# Substitutions in a minibinder against a Eubacteriales methyltransferase type 11 domain-containing protein

Target sequence: MWQRKKNPKLKVRLGEFLKIPYDNKTFDIIVSTYAFHHLDDKEKIIAIGELIRVLKDNGKIVIGDLMFENEEAKDRLFASLTKEQICEIEDEYYSSIDFLQKEFKKYNKTISYTQIDYINFIIEVI

Starting binder, 65 residues: SKKILIIGPPLYIDKSKVDNKNLVDVKQYSDTKAEFTYKDGSKKTIKDKGKKGAPPILIHEVIEN

Co-folded model of the target and the binder:
Amino acid sequence: MWQRKKNPKLKVRLGEFLKIPYDNKTFDIIVSTYAFHHLDDKEKIIAIGELIRVLKDNGKIVIGDLMFENEEAKDRLFASLTKEQICEIEDEYYSSIDFLQKEFKKYNKTISYTQIDYINFIIEVI
Amino acid sequence: SKKILIIGPPLYIDKSKVDNKNLVDVKQYSDTKAEFTYKDGSKKTIKDKGKKGAPPILIHEVIEN
């Protein structure tokens, strides 16, 4: 009886966002979940550069994370939160969609996004 | 026909405690605790003190069909 046949070539290693240990143009698809909000803006810029480097020319990036659509959306959310809730959010570096659009545009990439709830987004970068 | 990189949530542990060369699996319990399984079948659980100093480790999974 076969066991775990659904993932025939799965390899696992430790890695980093700021120096991805693979060659240029290696992947057709890159998926990142709940990692970007741990990086400040300077680190995000480096990470985006690394994601693009290892992505094949026709590849796609999918990012699922805690984000704000823009500064206005952030302000509206904060107006409904307690001080303690705001402090918890501000301890991390939630991305704005505007910031990600700007940074990926530098590499001639476009973003489409779907808001899952008030702070969870899925973006596709093509 | 496709090669996929999956980058998981951060893990705040001392990377030097992990034998990355022989790593075959990671079971993450929290952002500071994980169990590492190696090629020889051995397992090691590492728990660290939390977010300090070095950048977090991100588990990379590569799928190739």

The site centred on target strands Lys9–Gly15 and Ile29–Thr33, which paired through backbone hydrogen bonds with the binder's fifth and first strands, respectively. Binder side chains met target Phe17, Tyr22 and Phe27, while binder loops reached target Leu14 and His38. All structures and outcomes here were computed, not measured.

## Trial 1

With p.Lys15Leu, predicted affinity was about the same. This binder loop position exchanged a salt bridge to target Glu16 for nonpolar contact with target Leu14, possibly an even trade. The starting sequence remained the working design.

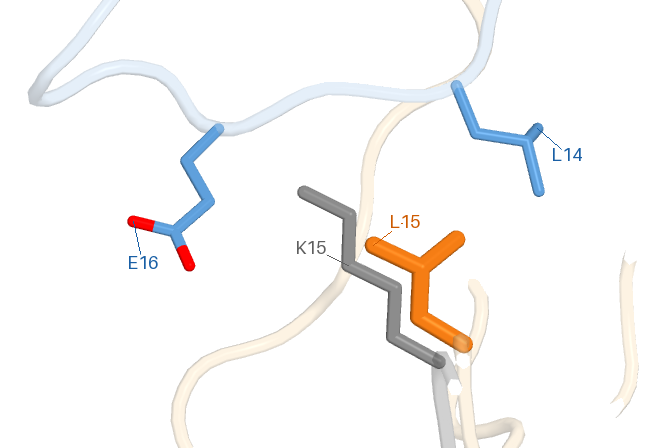
The p.Lys15Leu site, with the old side chain gray, the new one orange, and target Leu14 and Glu16 blue. These views use one predicted model apiece and draw its polar contacts as dashes; the discussion ignores those that don't recur across predictions.

## Trial 2

The loop substitution p.Leu23Ile left computed binding level and was not kept. Leucine had touched target Arg13 and Leu14, while the similarly hydrophobic isoleucine touched target Val12 and Leu14.

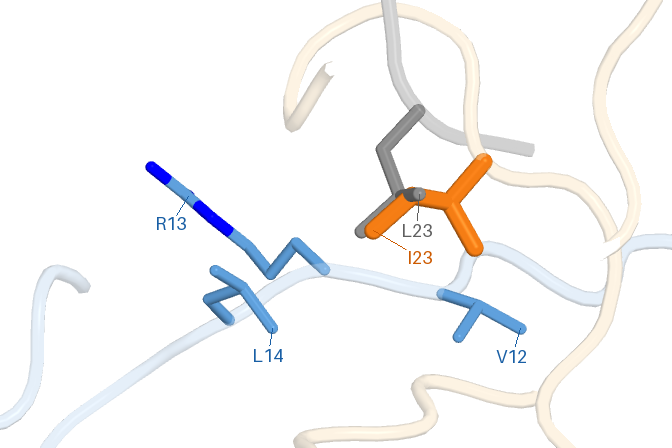
Binder p.Leu23Ile beside target Val12, Arg13 and Leu14.

## Trial 3

After p.Ile7Asp, the modelled interaction was about as strong. This first-strand position lost contact with target Phe17 but kept its strand pairing and added a hydrogen bond to target Thr33, which may have compensated. Isoleucine stayed.

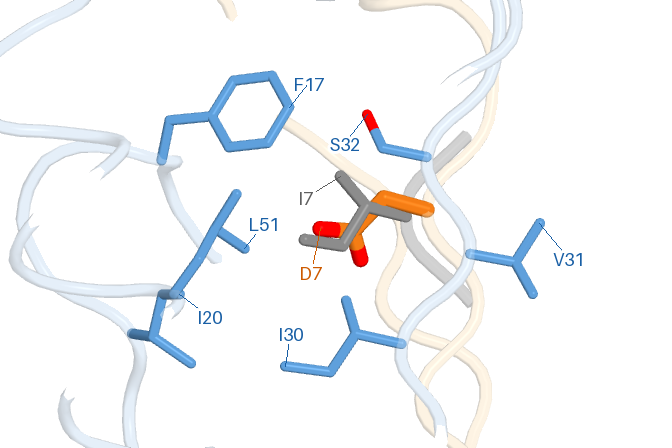
Binder p.Ile7Asp near target Phe17, Val31 and Ser32.

## Trial 4

The pair p.Ser1Glu + p.Asn20Met gave a poorer predicted binder and was dropped. Binder position 1 only grazed target Asp28 either way. Methionine still lay against target Leu14 but lacked the asparagine's hydrogen bond to that residue's backbone, a plausible cost that this pair did not isolate.

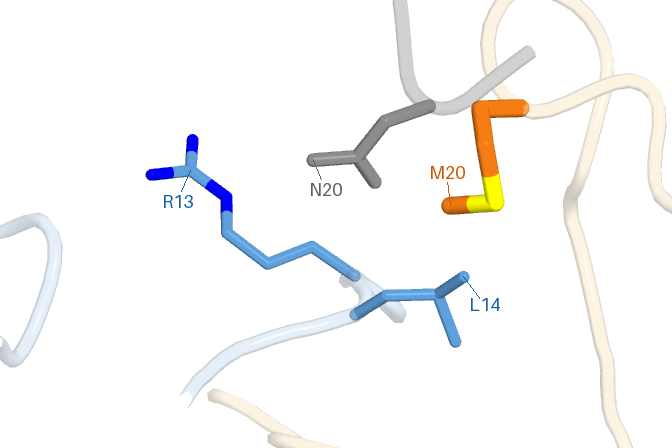
Binder p.Asn20Met beside target Arg13 and Leu14.

## Trial 5

Computed binding held steady with p.Leu23Phe. The ring kept contact with target Arg13 and Leu14 and also reached Val12, so the binder loop seemed to accept extra hydrophobic bulk without profiting from it. Leucine was retained.

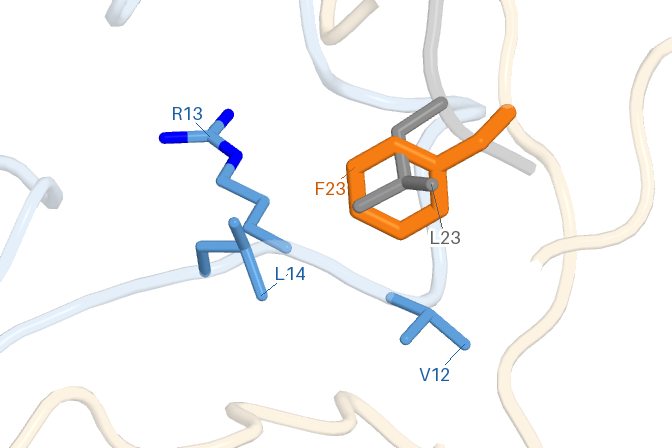
Binder p.Leu23Phe with target Val12, Arg13 and Leu14.

## Trial 6

Predicted affinity was lower with p.Leu23Gln + p.Glu61Asp, and neither was kept. Glutamine replaced packing against target Arg13 and Leu14 with a hydrogen bond to the target Val12 backbone. In the binder's fifth strand, aspartate gained a salt bridge to target Arg4 and closer contact with Leu10. The lost hydrophobic packing may have outweighed these gains.

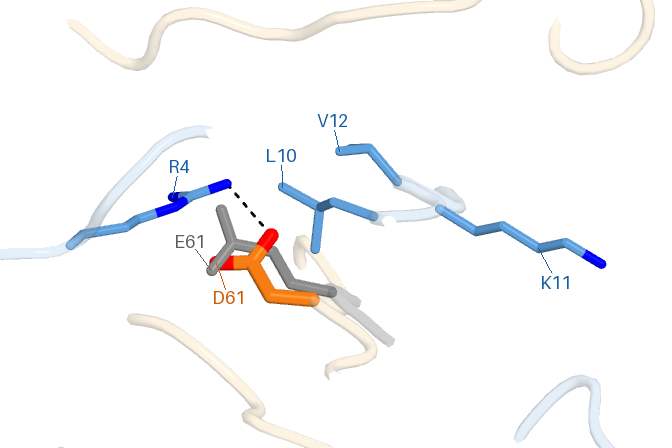
Binder p.Glu61Asp near target Arg4, Leu10, Lys11 and Val12.

## Trial 7

Together, p.Ile7Thr + p.Leu23Gln weakened the modelled interaction and were set aside. Threonine stayed against target Phe17 and hydrogen-bonded to Ser32, while glutamine again left target Leu14 for Val12. The backbone bond to target Gly15 also shifted from binder Leu58 to Ile57. Glutamine's presence in both this pair and the previous one cast suspicion on it, without proof.

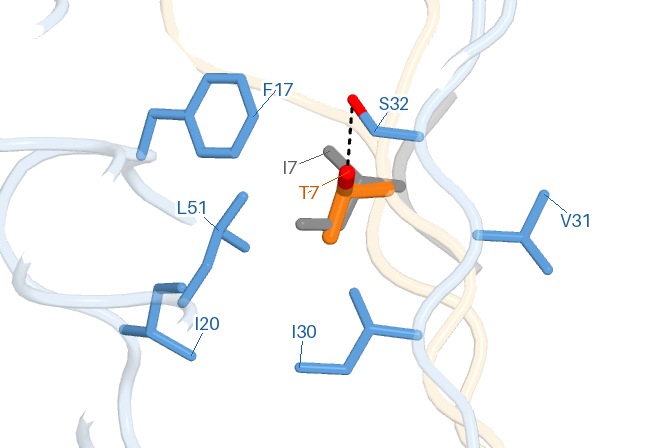
Binder p.Ile7Thr near target Phe17, Val31 and Ser32.

## Trial 8

The first-strand substitution p.Ile6Val made little difference to predicted affinity and was not adopted. Both side chains only brushed target Val31, so the smaller one probably had little contact to lose.

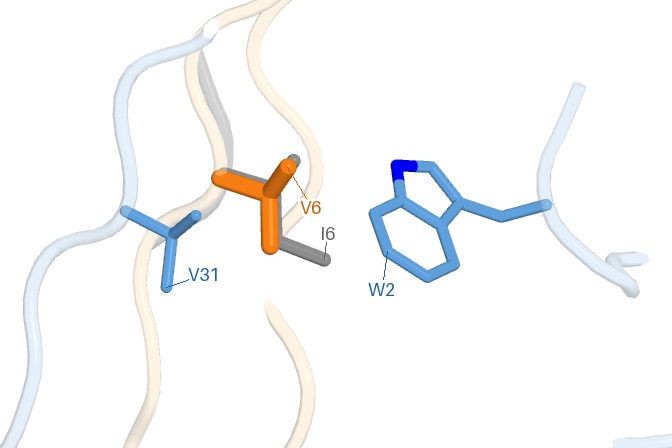
Binder p.Ile6Val with target Trp2 and Val31.

## Trial 9

Computed binding went up with p.Lys2Ile + p.Gly8Lys, and both entered the working design. The direct contacts did not explain the gain: binder position 2 still met target Asp28, and position 8 still skimmed target Thr33 and Ala35. Nearby, binder Pro9 and Pro10 gained contact with target Tyr34 and Ala35, respectively. The loop may have settled more closely, though neither substitution could be credited alone.

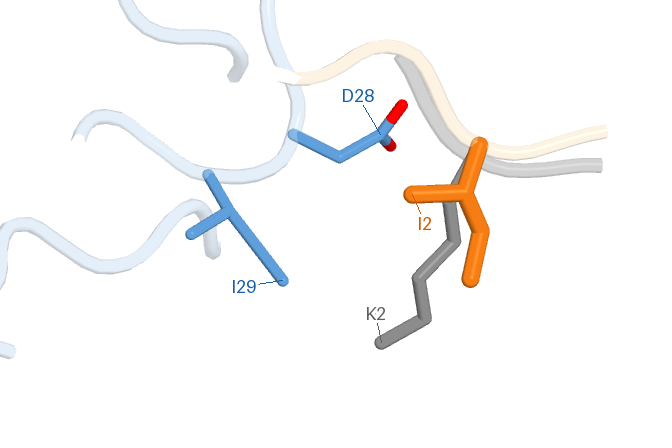
Binder p.Lys2Ile beside target Asp28 and Ile29.

## Trial 10

The combination p.Asn20Met + p.Val24Gln was predicted to impair binding and was discarded. Binder position 24 remained marginal to target Val12. Methionine again forfeited the hydrogen bond to the target Leu14 backbone, and binder Val18 lost contact with that leucine, suggesting a loosened loop.

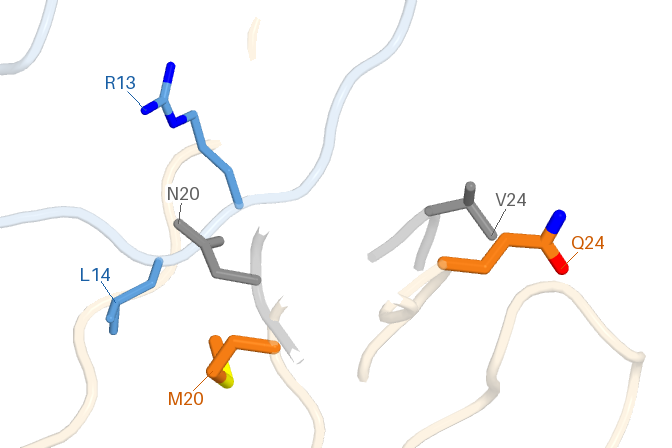
Binder p.Asn20Met + p.Val24Gln with target Arg13 and Leu14.

## Trial 11

With p.Leu5Ile + p.Ile7Leu, the design was a comparable predicted binder. Binder position 5 added contact with target Tyr22, while position 7 lost target Phe17. These swaps between isomers preserved the first strand's backbone pairing, and neither was carried forward.

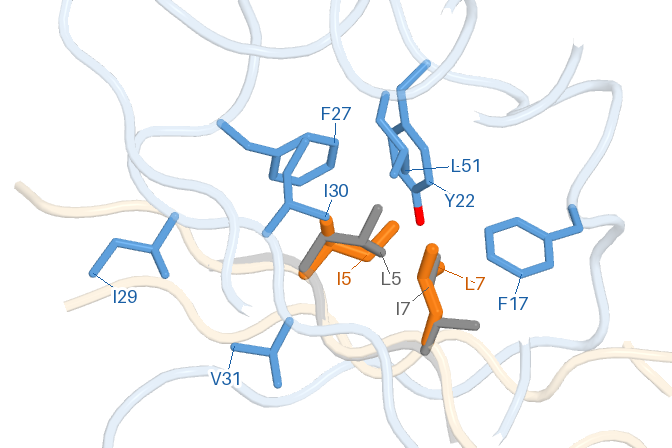
Binder p.Leu5Ile + p.Ile7Leu among target Phe17, Tyr22, Phe27 and Ile30.

## Trial 12

The charge reversal p.Glu64Arg left predicted affinity essentially unchanged and was not kept. The backbone bond to target Lys9 disappeared, and arginine made only glancing contact with target Pro8. This end of the binder's fifth strand appeared to contribute little.

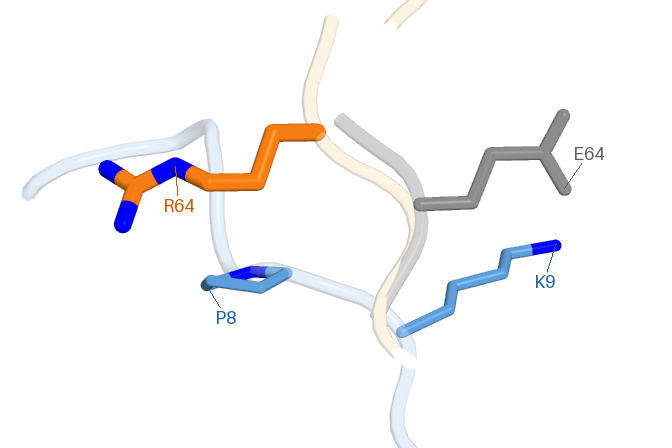
Binder p.Glu64Arg near target Pro8 and Lys9.

## Trial 13

Computed binding was similar after p.Val18Leu. Either side chain rested against target Leu14 from the binder loop, and the longer one found no new partner. Valine stayed.

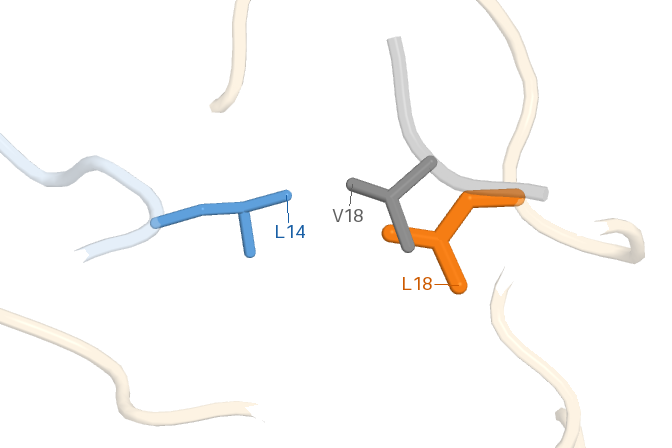
Binder p.Val18Leu beside target Leu14.

## Trial 14

The modelled interaction got stronger with p.His60Tyr, which joined the working design. Just before the change, this fifth-strand histidine had touched target Gly15 and Glu16, hydrogen-bonding to the latter's backbone. Tyrosine kept the strand pairing with target Arg13 and lay against target Arg13, Gly15, Ile20, Pro21 and Tyr22. Its larger ring probably covered this partly hydrophobic surface more fully.

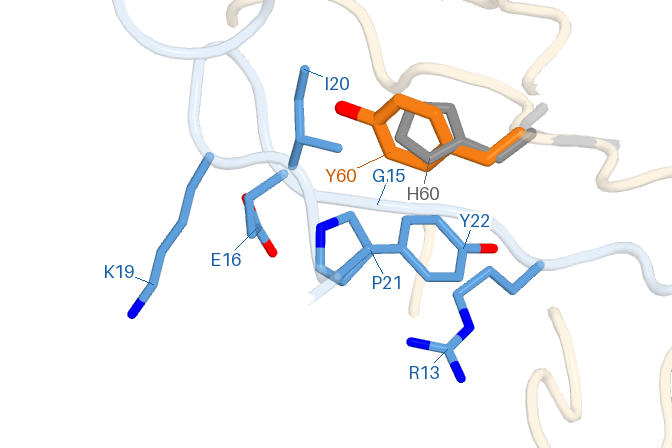
Binder p.His60Tyr among target Arg13, Gly15, Glu16, Ile20, Pro21 and Tyr22.

## Trial 15

Computed binding went down with p.Leu5Phe + p.Leu23Asp, so both were dropped. Phenylalanine added contact with target Ile20. Aspartate exchanged packing against target Val12 and Leu14 for a backbone bond to Val12 and a salt bridge to target Arg13, while binder Asn20 lost its hold on target Leu14. Loop rearrangement may have been the cost, although crowding by phenylalanine could not be excluded.

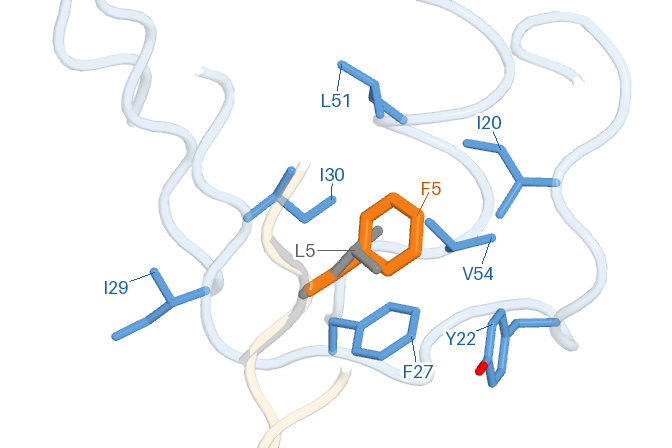
Binder p.Leu5Phe among target Ile20, Tyr22, Phe27 and Ile30.

## Trial 16

The pair p.Lys8Ile + p.Tyr12Val produced a far poorer predicted binder and was rejected. Binder position 8 hardly reached target Thr33 in either form. Tyrosine had both leaned against target His38 and hydrogen-bonded to it, whereas the short, nonpolar valine found no lasting partner. That loss was a likely contributor, but it was not isolated, and a salt bridge from binder Lys51 to target Glu92 also vanished.

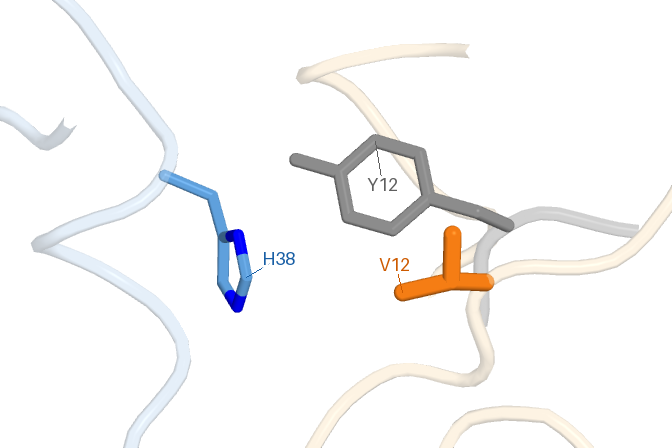
Binder p.Tyr12Val with target His38.

## Trial 17

Predicted affinity fell with p.Leu5Gly, and leucine was retained. Backbone bonds to target Ile29 and Val31 survived, but packing against target Tyr22, Phe27 and Ile30 was gone. Strand pairing apparently could not make up for the missing side chain, and glycine's flexibility may have added to the cost.

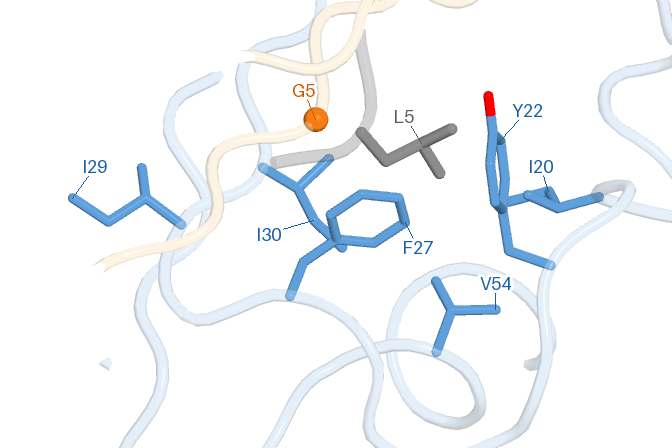
Binder p.Leu5Gly near target Tyr22, Phe27 and Ile30.

## Trial 18

On its own, p.Asn20Leu weakened the modelled interaction and was not kept. Like methionine earlier, leucine touched target Leu14 but could not hydrogen-bond to its backbone through the side chain. This single substitution supported the inference that the asparagine amide anchored the binder loop.

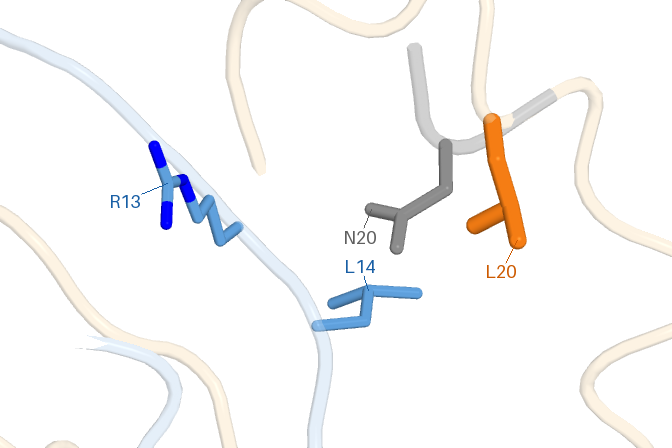
Binder p.Asn20Leu beside target Arg13 and Leu14.

## Trial 19

The combination p.Lys15Leu + p.Leu58Ile was predicted to improve binding and became part of the working design. Binder position 15 gave up its salt bridge to target Glu16 while staying against Leu14. Isoleucine, whose branched side chain suits strands, kept the backbone bond to target Gly15 and contact with Phe17, and added target Glu16. Alone, p.Lys15Leu had been neutral, which hinted at a role for the isoleucine, but that test used an earlier design.

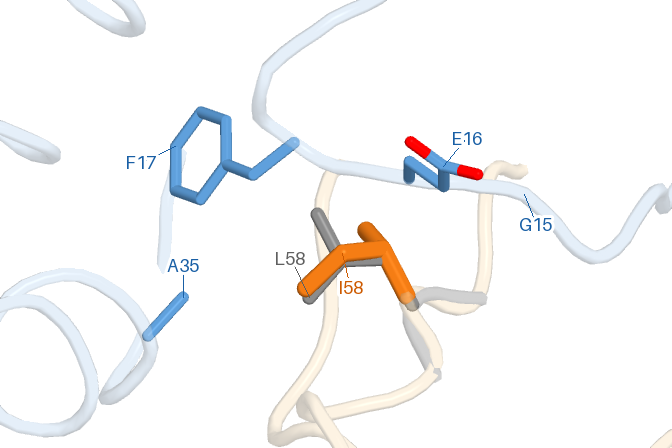
Binder p.Leu58Ile near target Gly15, Glu16, Phe17 and Ala35.

## The resulting design

The best design carried p.Lys2Ile + p.Gly8Lys + p.Lys15Leu + p.Leu58Ile + p.His60Tyr. It was a far better predicted binder than the start, with a confidently modelled interface.

Final sequence: SIKILIIKPPLYIDLSKVDNKNLVDVKQYSDTKAEFTYKDGSKKTIKDKGKKGAPPIIIYEVIEN

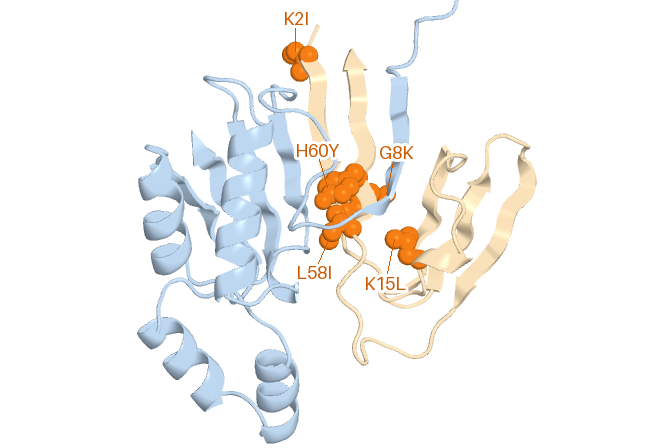
The final complex, with the target pale blue, the binder pale orange, and side chains that differ from the start as orange spheres.

## What the predictions favored

The predictions favored a binder that paired with both target strands, through binder positions 3, 5 and 7 and positions 58, 60 and 62, and covered the adjoining surface with side chains. That meant leucine or a similar residue at position 5 against target Tyr22, Phe27 and Ile30, and tyrosine at 60 against target Ile20–Tyr22. Binder Ile2 with Lys8, and Leu15 with Ile58, were favored as pairs.

In the binder loops, the models preferred asparagine at 20 for its bond to the target Leu14 backbone. Paired substitutions also suggested keeping tyrosine at 12 against target His38 and a hydrophobic residue at 23 near target Val12 and Leu14. Binder positions 6, 7, 18 and 64 tolerated the single substitutions tried.

The predictions argued against glycine at 5, nonpolar replacements at 20 and, less certainly, valine at 12 or polar residues at 23. A new salt bridge was no assurance of higher predicted affinity when hydrophobic packing was lost along with it.